Side-chain swaps in a nanobody designed against a Streptomyces ANTAR domain-containing protein

The target is an ANTAR domain-containing protein from Streptomyces: MTSEASERRAVQEPYEAELSKTRLEDENLQLKQAVLSHATVDQAIGVIVALGGLAPGRSWDVLREVSQRTNIKLRHVAELIIDWAQTGDLPRDIREELESRLRQAKCRVGGGNGAP

The starting nanobody, numbered sequentially and not by an antibody scheme, is: QVQLVETGGGLVQPGGSLRLSCTASGFTFSKSFMNWVRQAPGKGLEWLSGISGKGQSKYYADSVKGRFTISRDNAKNTLYLQMNSLQPDDTAVYFCAKARPSIDASGKFIVIPDYWGQGTQVTVSS

Folding the sequences together gives this model.
């Protein structure tokens, strides 16, 4: 290997390494964002399970029904619930719709059994 | 150490006004739902008002709606309650409270006070 070939390779390799590092960092960010996006709805379901006393399936139904009735994206409803769990702030119209769905879900005692 | 210190109480005649202040420390005030509660002589605690961490949402009990105004100054870590048109039934110890979010048995979104100040006495008397 000649001295000139070594110098060219050295210059080219740092440039290619920087491009590969940038690509990997971008791909990692996209994967993290995709995971966070899927987990947002699951986290909101978890909040309702833990604080609302509903099974995960019933909690999902509540979120879906609120999204359908308000014409607000499901993910945004989930984001509002997660924010509420940290801050205590929940917009009134969304809170009232959520409470209505929760009351109905708790009164029906789910699809499994009518007895407390 | 969460610390909440209420000031601004006192004796006022019916129809008068008072402004209560609560200085907070030991937690991230700007992220916390803050509340005013009161306890009249011989009675239990009564929730009066709440405000979101950024102050965008404000909530009032029916008993004070229209007469009391909650506000906050996050730069000063201070919560306020402006009380107008005070009546003898408003006589109580007033507490500043930090609360955590929860959902009650009926499916309502509520807050549960988990830290309290020492309180400030408000007496409305002719």
């Amino acid at each position: 290997m000649t001295s000139e070939a070594s110098e060219r390779r050295a210059v080219q390799e740092p440039y290619e390494a920087e491009l590969s590092k940038t690509r990997l960092e971008d791909e990692n960010l996209q994967l993290k964002q995709a995971v966070l996006s899927h987990a947002t709805v699951d986290q909101a379901i978890g909040v309702i399970v833990a604080l609302g006393g509903l099974a995960p399936g019933r909690s999902w139904d509540v979120l879906r029904e609120v999204s359908q009735r308000t014409n607000i994206k499901l993910r945004h409803v989930a984001e509002l619930i997660i924010d509420w769990a940290q801050t205590g702030d929940l917009p009134r119209d969304i809170r009232e719709e959520l409470e209505s769905r929760l009351r109905q879900a708790k009164c029906r005692v789910g699809g499994g059994n009518g007895a407390p | 150490q969460v610390q909440l210190v209420e000031t601004g109480g006192g004796l006022v005649q019916p129809g008068g006004s008072l402004r209560l202040s609560c200085t907070a420390s030991g937690f991230t005030f700007s992220k916390s739902f803050m509340n005013w509660v009161r306890q009249a002589p011989g009675k239990g605690l009564e929730w009066l008002s709440g405000i979101s961490g950024k102050g965008q949402s404000k909530y009032y009990a029916d008993s004070v709606k229209g007469r009391f105004t909650i506000s906050r100054d996050n730069a000063k870590n201070t919560l306020y309650l402006q009380m107008n048109s005070l009546q003898p039934d408003d006589t109580a110890v007033y507490f500043c409270a930090k609360a955590r979010p929860s959902i009650d048995a009926s499916g309502k979104f509520i807050v549960i006070p988990d830290y309290w100040g020492q309180g400030t006495q408000v007496t409305v008397s002719s």

All structures and binding outcomes here are computed predictions, and none is measured in an assay.

The first variant carries F33W, in the binder's CDR1, and is predicted to bind about as tightly as the starting design. F33 only grazes target T87 and G88, whereas the larger tryptophan rests against G88. The closer contact brings no evident benefit, and the starting design remains the template, the best design so far and the one on which the next swap is made.

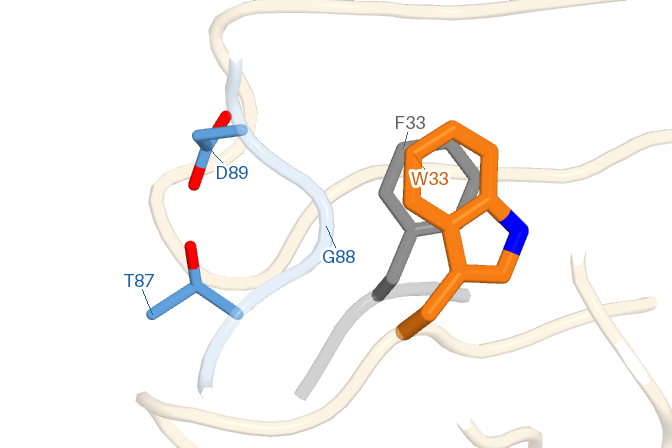
F33W is shown beside target T87, G88 and D89, with the old side chain in gray, the new one in orange and target residues in blue. These views use one predicted model apiece and draw its polar contacts as dashes; only those that persist from model to model count as bonds in the text.

With I103L, in CDR3, predicted engagement of the target falls sharply. I103 sits against a largely hydrophobic patch formed by target L51, G52, W84 and L102, and the leucine variant cannot be placed reliably on the target. The two side chains are equal in size but branch at different carbons, which suggests that shape matters at this patch. The swap is dropped.

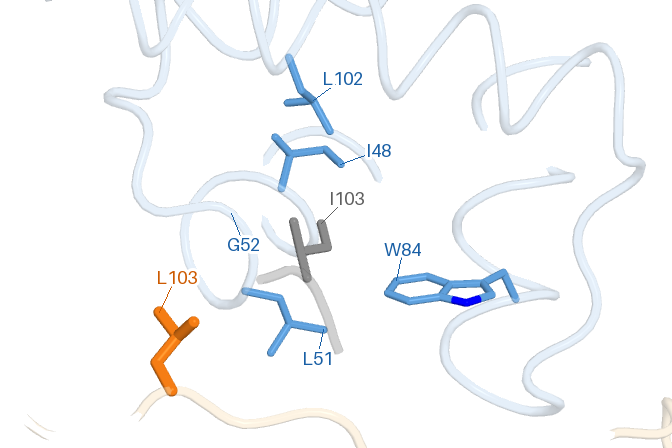
I103L is overlaid on the template's pose, near target L51, G52, W84 and L102.

The computed effect of V111Y, also in CDR3, is strongly favorable. V111 makes no consistent contact, but tyrosine reaches far enough to hydrogen bond with target W84 and the backbone of target G88, and it also lies against G88. Elsewhere, binder K31 gains contact with target T87, while binder P101 loses its packing on G88. The gain probably comes from giving an idle position a side chain that can both pack and hydrogen bond. This variant becomes the template.

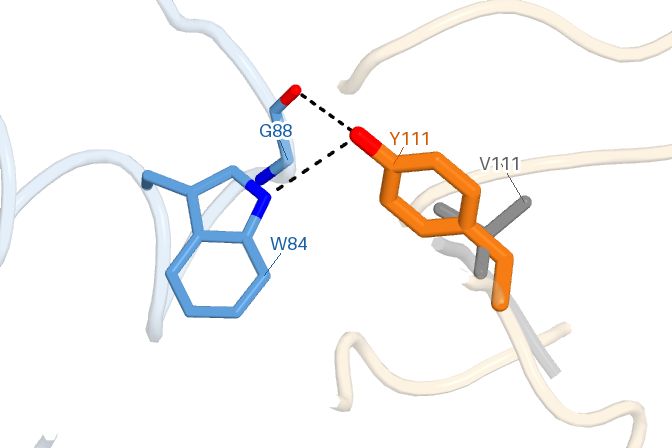
V111Y is shown with target W84 and G88.

Q56K/F109L pairs a CDR2 swap with a CDR3 swap, and the result is a tighter predicted binder than the template. Binder residue 56 only brushes target D89 before and after, although lysine does put a positive charge near that acid. L109 keeps the phenylalanine's contacts with target W84, R95, L98 and E99, gives up those with L90 and L102, and hydrogen bonds through its backbone to R95 as well as E99. Target R95 also gains packing from binder Y59 and a hydrogen bond from binder Y111. The smaller leucine may let the binder settle around R95, but neither swap is tested alone. Both enter the template.

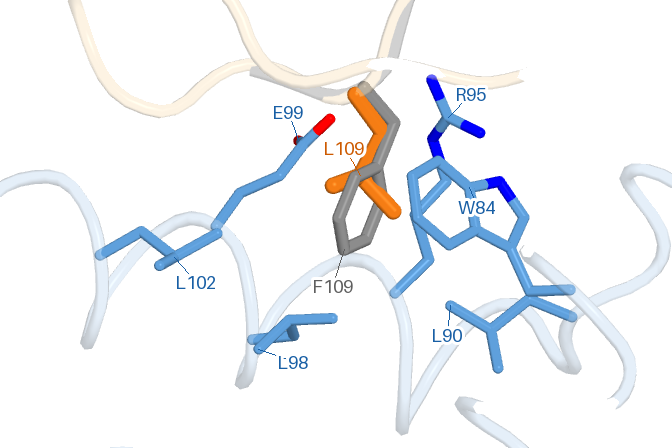
F109L is shown among target W84, L90, R95, L98, E99 and L102.

Modelled engagement by the G53Y/L109W variant is far weaker. In the template, G53 in CDR2 forms a backbone-to-backbone hydrogen bond with target T87, and binder L109 fits against target W84, R95, L98 and E99. The variant has no dependable bound arrangement. Both swaps add a bulky ring where the chains approach closely, so crowding is plausible at either site or both. Neither is kept.

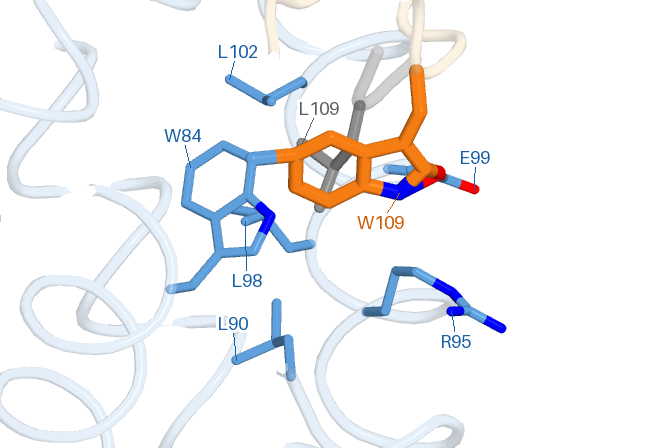
L109W is shown with target W84, L90, R95, L98, E99 and L102.

For S106F/G107L, in CDR3, the predicted effect on binding is strongly unfavorable. Both original residues lightly touch target R103 and K106, and binder G107 also skims target E99 and L102. No trustworthy pose emerges for the variant. Large hydrophobic groups may suit this mostly charged surface poorly, or the loop may need a backbone conformation that glycine adopts more easily. The two swaps cannot be told apart, and the template stands.

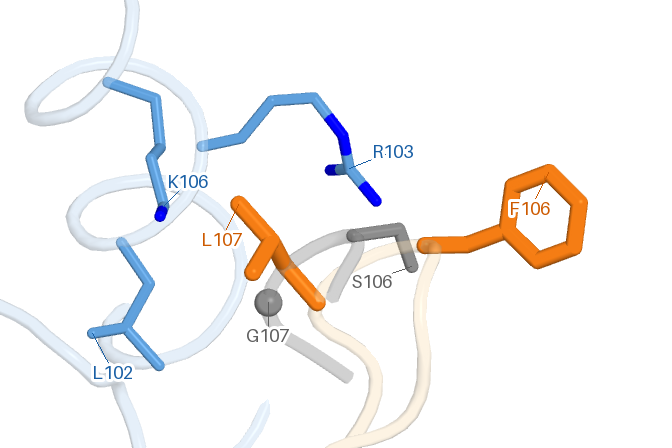
S106F/G107L is shown near target L102, R103 and K106.

The I103D variant is predicted to be a much looser binder than the template. Isoleucine covers target L51, G52, W84 and L102, while the aspartate variant finds no reliable placement. A short, charged side chain would have to shed water to enter this nonpolar patch and would fill less of it, which probably explains the loss. I103 is retained.

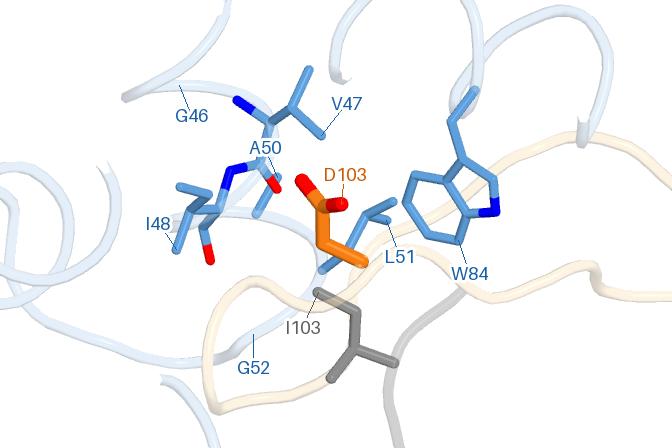
I103D is overlaid on the template's pose, with target residues including I48, L51, G52 and W84.

When I103L is made again, now on the template carrying Q56K/F109L/V111Y, predicted engagement weakens. This time the variant can be placed, and leucine keeps the contacts with target L51, W84 and L102 but loses the one with target G52. The penalty is milder than before, perhaps because the rest of the interface now offers more support. On both templates the shape of isoleucine appears to fit better, and it stays.

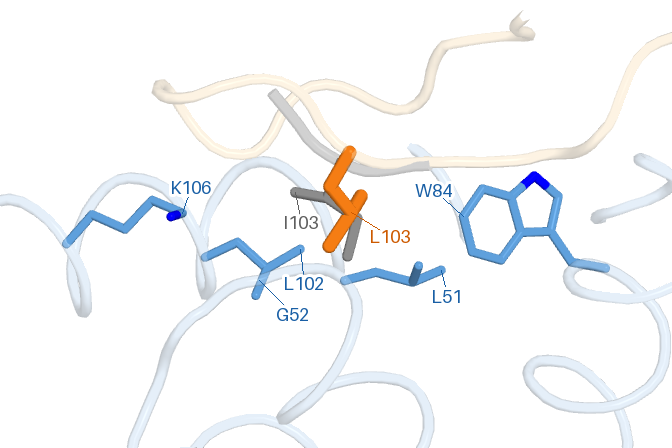
I103L is shown with target L51, G52, W84, L102 and K106.

The computed effect of K54N, in CDR2, is essentially neutral. Asparagine loses the lysine's salt bridge with target D83 but preserves both the packing on target D89 and the hydrogen bond to it from the binder backbone. Binder Y59 also stops packing against target R95. The salt bridge therefore seems to add little, as is common for ion pairs exposed to water. The template keeps K54.

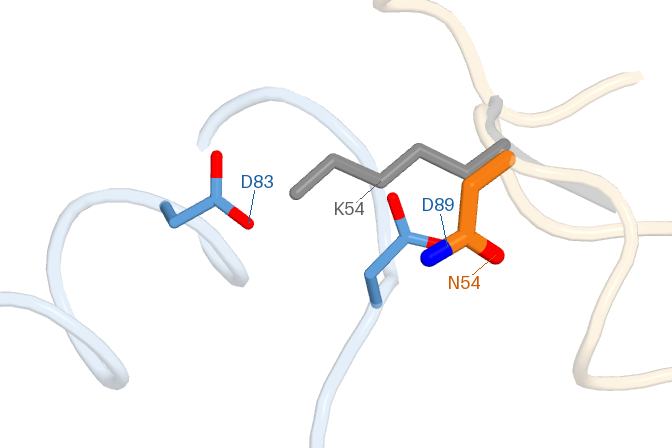
K54N is shown with target D83 and D89.

L109R yields a far looser binder in the prediction. Leucine lies against target W84 and L98 and alongside R95 and E99, whereas the position of the arginine variant on the target is uncertain. Arginine could in principle pair with target E99, but it would also bring a long, charged side chain onto hydrophobic surface and close to the positive R95. That mismatch is a likely cause, and L109 is kept.

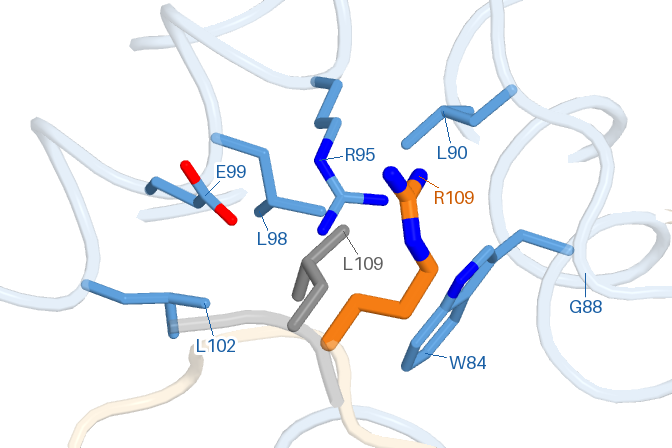
L109R is overlaid on the template's pose, among target W84, L90, R95, L98, E99 and L102.

Predicted engagement declines with the CDR3 pair S102K/Y111F. Binder residue 102 has only glancing contact with target L51 and W84, whether serine or lysine. F111 still rests on target G88, but it lacks the tyrosine's hydrogen bonds to W84, R95 and the G88 backbone, and it no longer packs against W84. A new backbone-to-backbone hydrogen bond between binder I103 and target L51 does not make up the difference. The contacts point to the missing hydroxyl, although a cost from S102K cannot be excluded. Neither swap is carried forward.

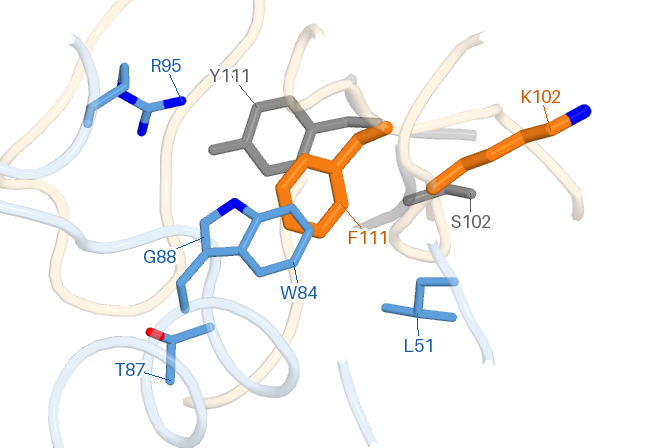
S102K/Y111F is shown with target L51, W84, T87, G88 and R95.

K108T, in CDR3, has no appreciable effect on modelled binding. In the template, lysine makes only marginal contact with target E99, and threonine is similarly peripheral to target E99 and R103. A positive charge here appears to matter little despite the nearby acid. The template is unchanged.

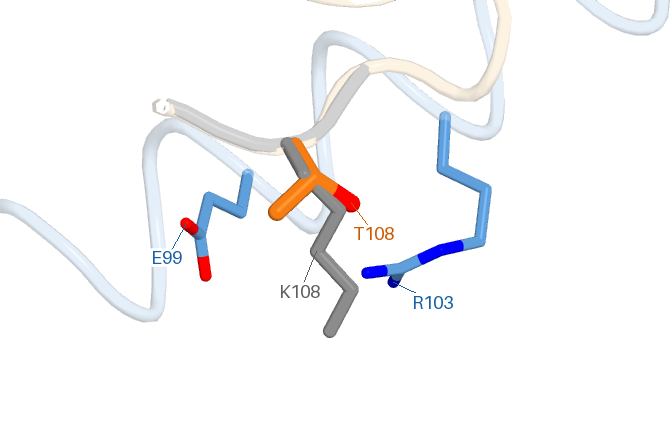
K108T is shown near target E99 and R103.

The S52G variant, altered in CDR2, is predicted to bind more tightly than the template. Serine packs against target G88 and D89 and hydrogen bonds to D89, while glycine merely grazes target T87, G88 and D89. In exchange, the backbones of binder K56 and S57 each gain a hydrogen bond to D89. Removing the side chain apparently gives the loop the room or flexibility to gather its backbone amides around the aspartate. This variant becomes the template.

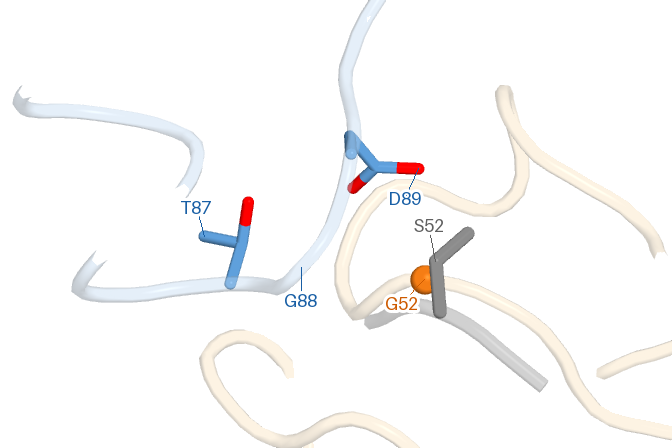
S52G is shown with target T87, G88 and D89.

With S106R, computed engagement stays about the same. Arginine, like serine, remains at the fringe of target R103 and K106. This binder position can thus accept at least one large side chain, which hints that G107L was the more damaging half of S106F/G107L, though phenylalanine need not behave like arginine. The swap is not adopted.

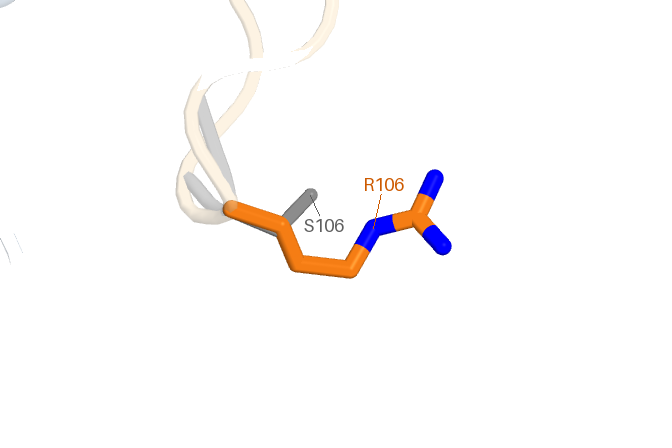
S106R is shown with no target residue close enough to be drawn.

The predicted effect of G53S, in CDR2, is strongly unfavorable. Serine keeps the glycine's backbone hydrogen bond to target D89 and adds another from its side chain, but the bond to the backbone of target T87 disappears. Binder K56 and S57 also lose their backbone bonds to D89, and S57 loses its bond to the backbone of target L90. Even a small side chain here seems to disturb the loop's wider network, which would also fit the result for G53Y/L109W. G53 is retained.

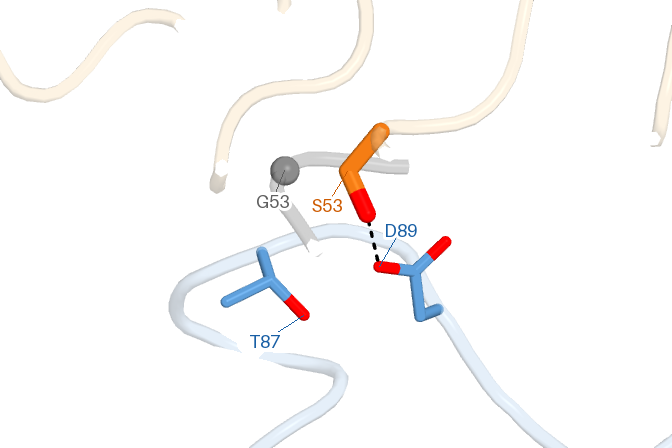
G53S is shown with target T87 and D89.

The best design overall carries S52G/Q56K/F109L/V111Y, has a confidently modelled interface and is predicted to bind far better than the starting nanobody: QVQLVETGGGLVQPGGSLRLSCTASGFTFSKSFMNWVRQAPGKGLEWLSGIGGKGKSKYYADSVKGRFTISRDNAKNTLYLQMNSLQPDDTAVYFCAKARPSIDASGKLIYIPDYWGQGTQVTVSS

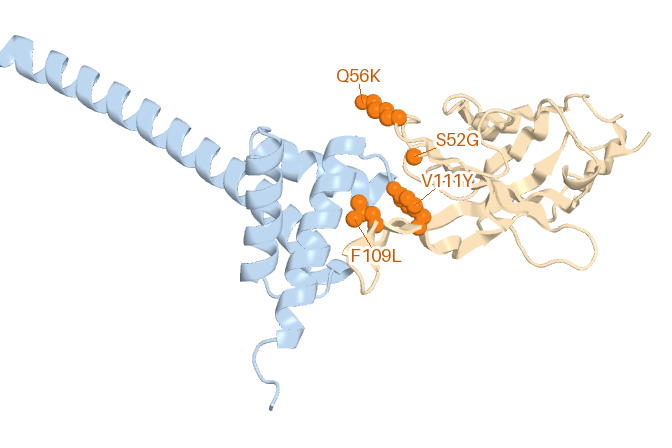
The final complex is shown with the target in pale blue, the binder in pale orange and the side chains that differ from the start as orange spheres.

The predictions favor a binder whose CDR3 covers the hydrophobic surface around target W84 while its CDR2 hydrogen bonds to target residues T87 to L90. In CDR3, position 103 does best as isoleucine, against target L51, G52, W84 and L102, with binder P101 nearby on W84 and A85. Binder position 109 suits a medium-sized hydrophobic residue such as leucine, although its advantage over phenylalanine is seen only together with Q56K. Position 111 favors tyrosine, which both packs and hydrogen bonds among target W84, G88 and R95.

In CDR2, the predictions favor glycine at binder positions 52 and 53, an arrangement in which the backbones of residues 53, 54, 56 and 57 all bond to target D89, while binder Y59 engages target R95. Binder positions 33, 54, 106 and 108 each tolerate the single swap tested, without gain. The changes to avoid are charge at 103 or 109, altered branching at 103 and a side chain at 53. On the weaker evidence of paired swaps, the predictions also disfavor bulk at 107 and removal of the hydroxyl at 111.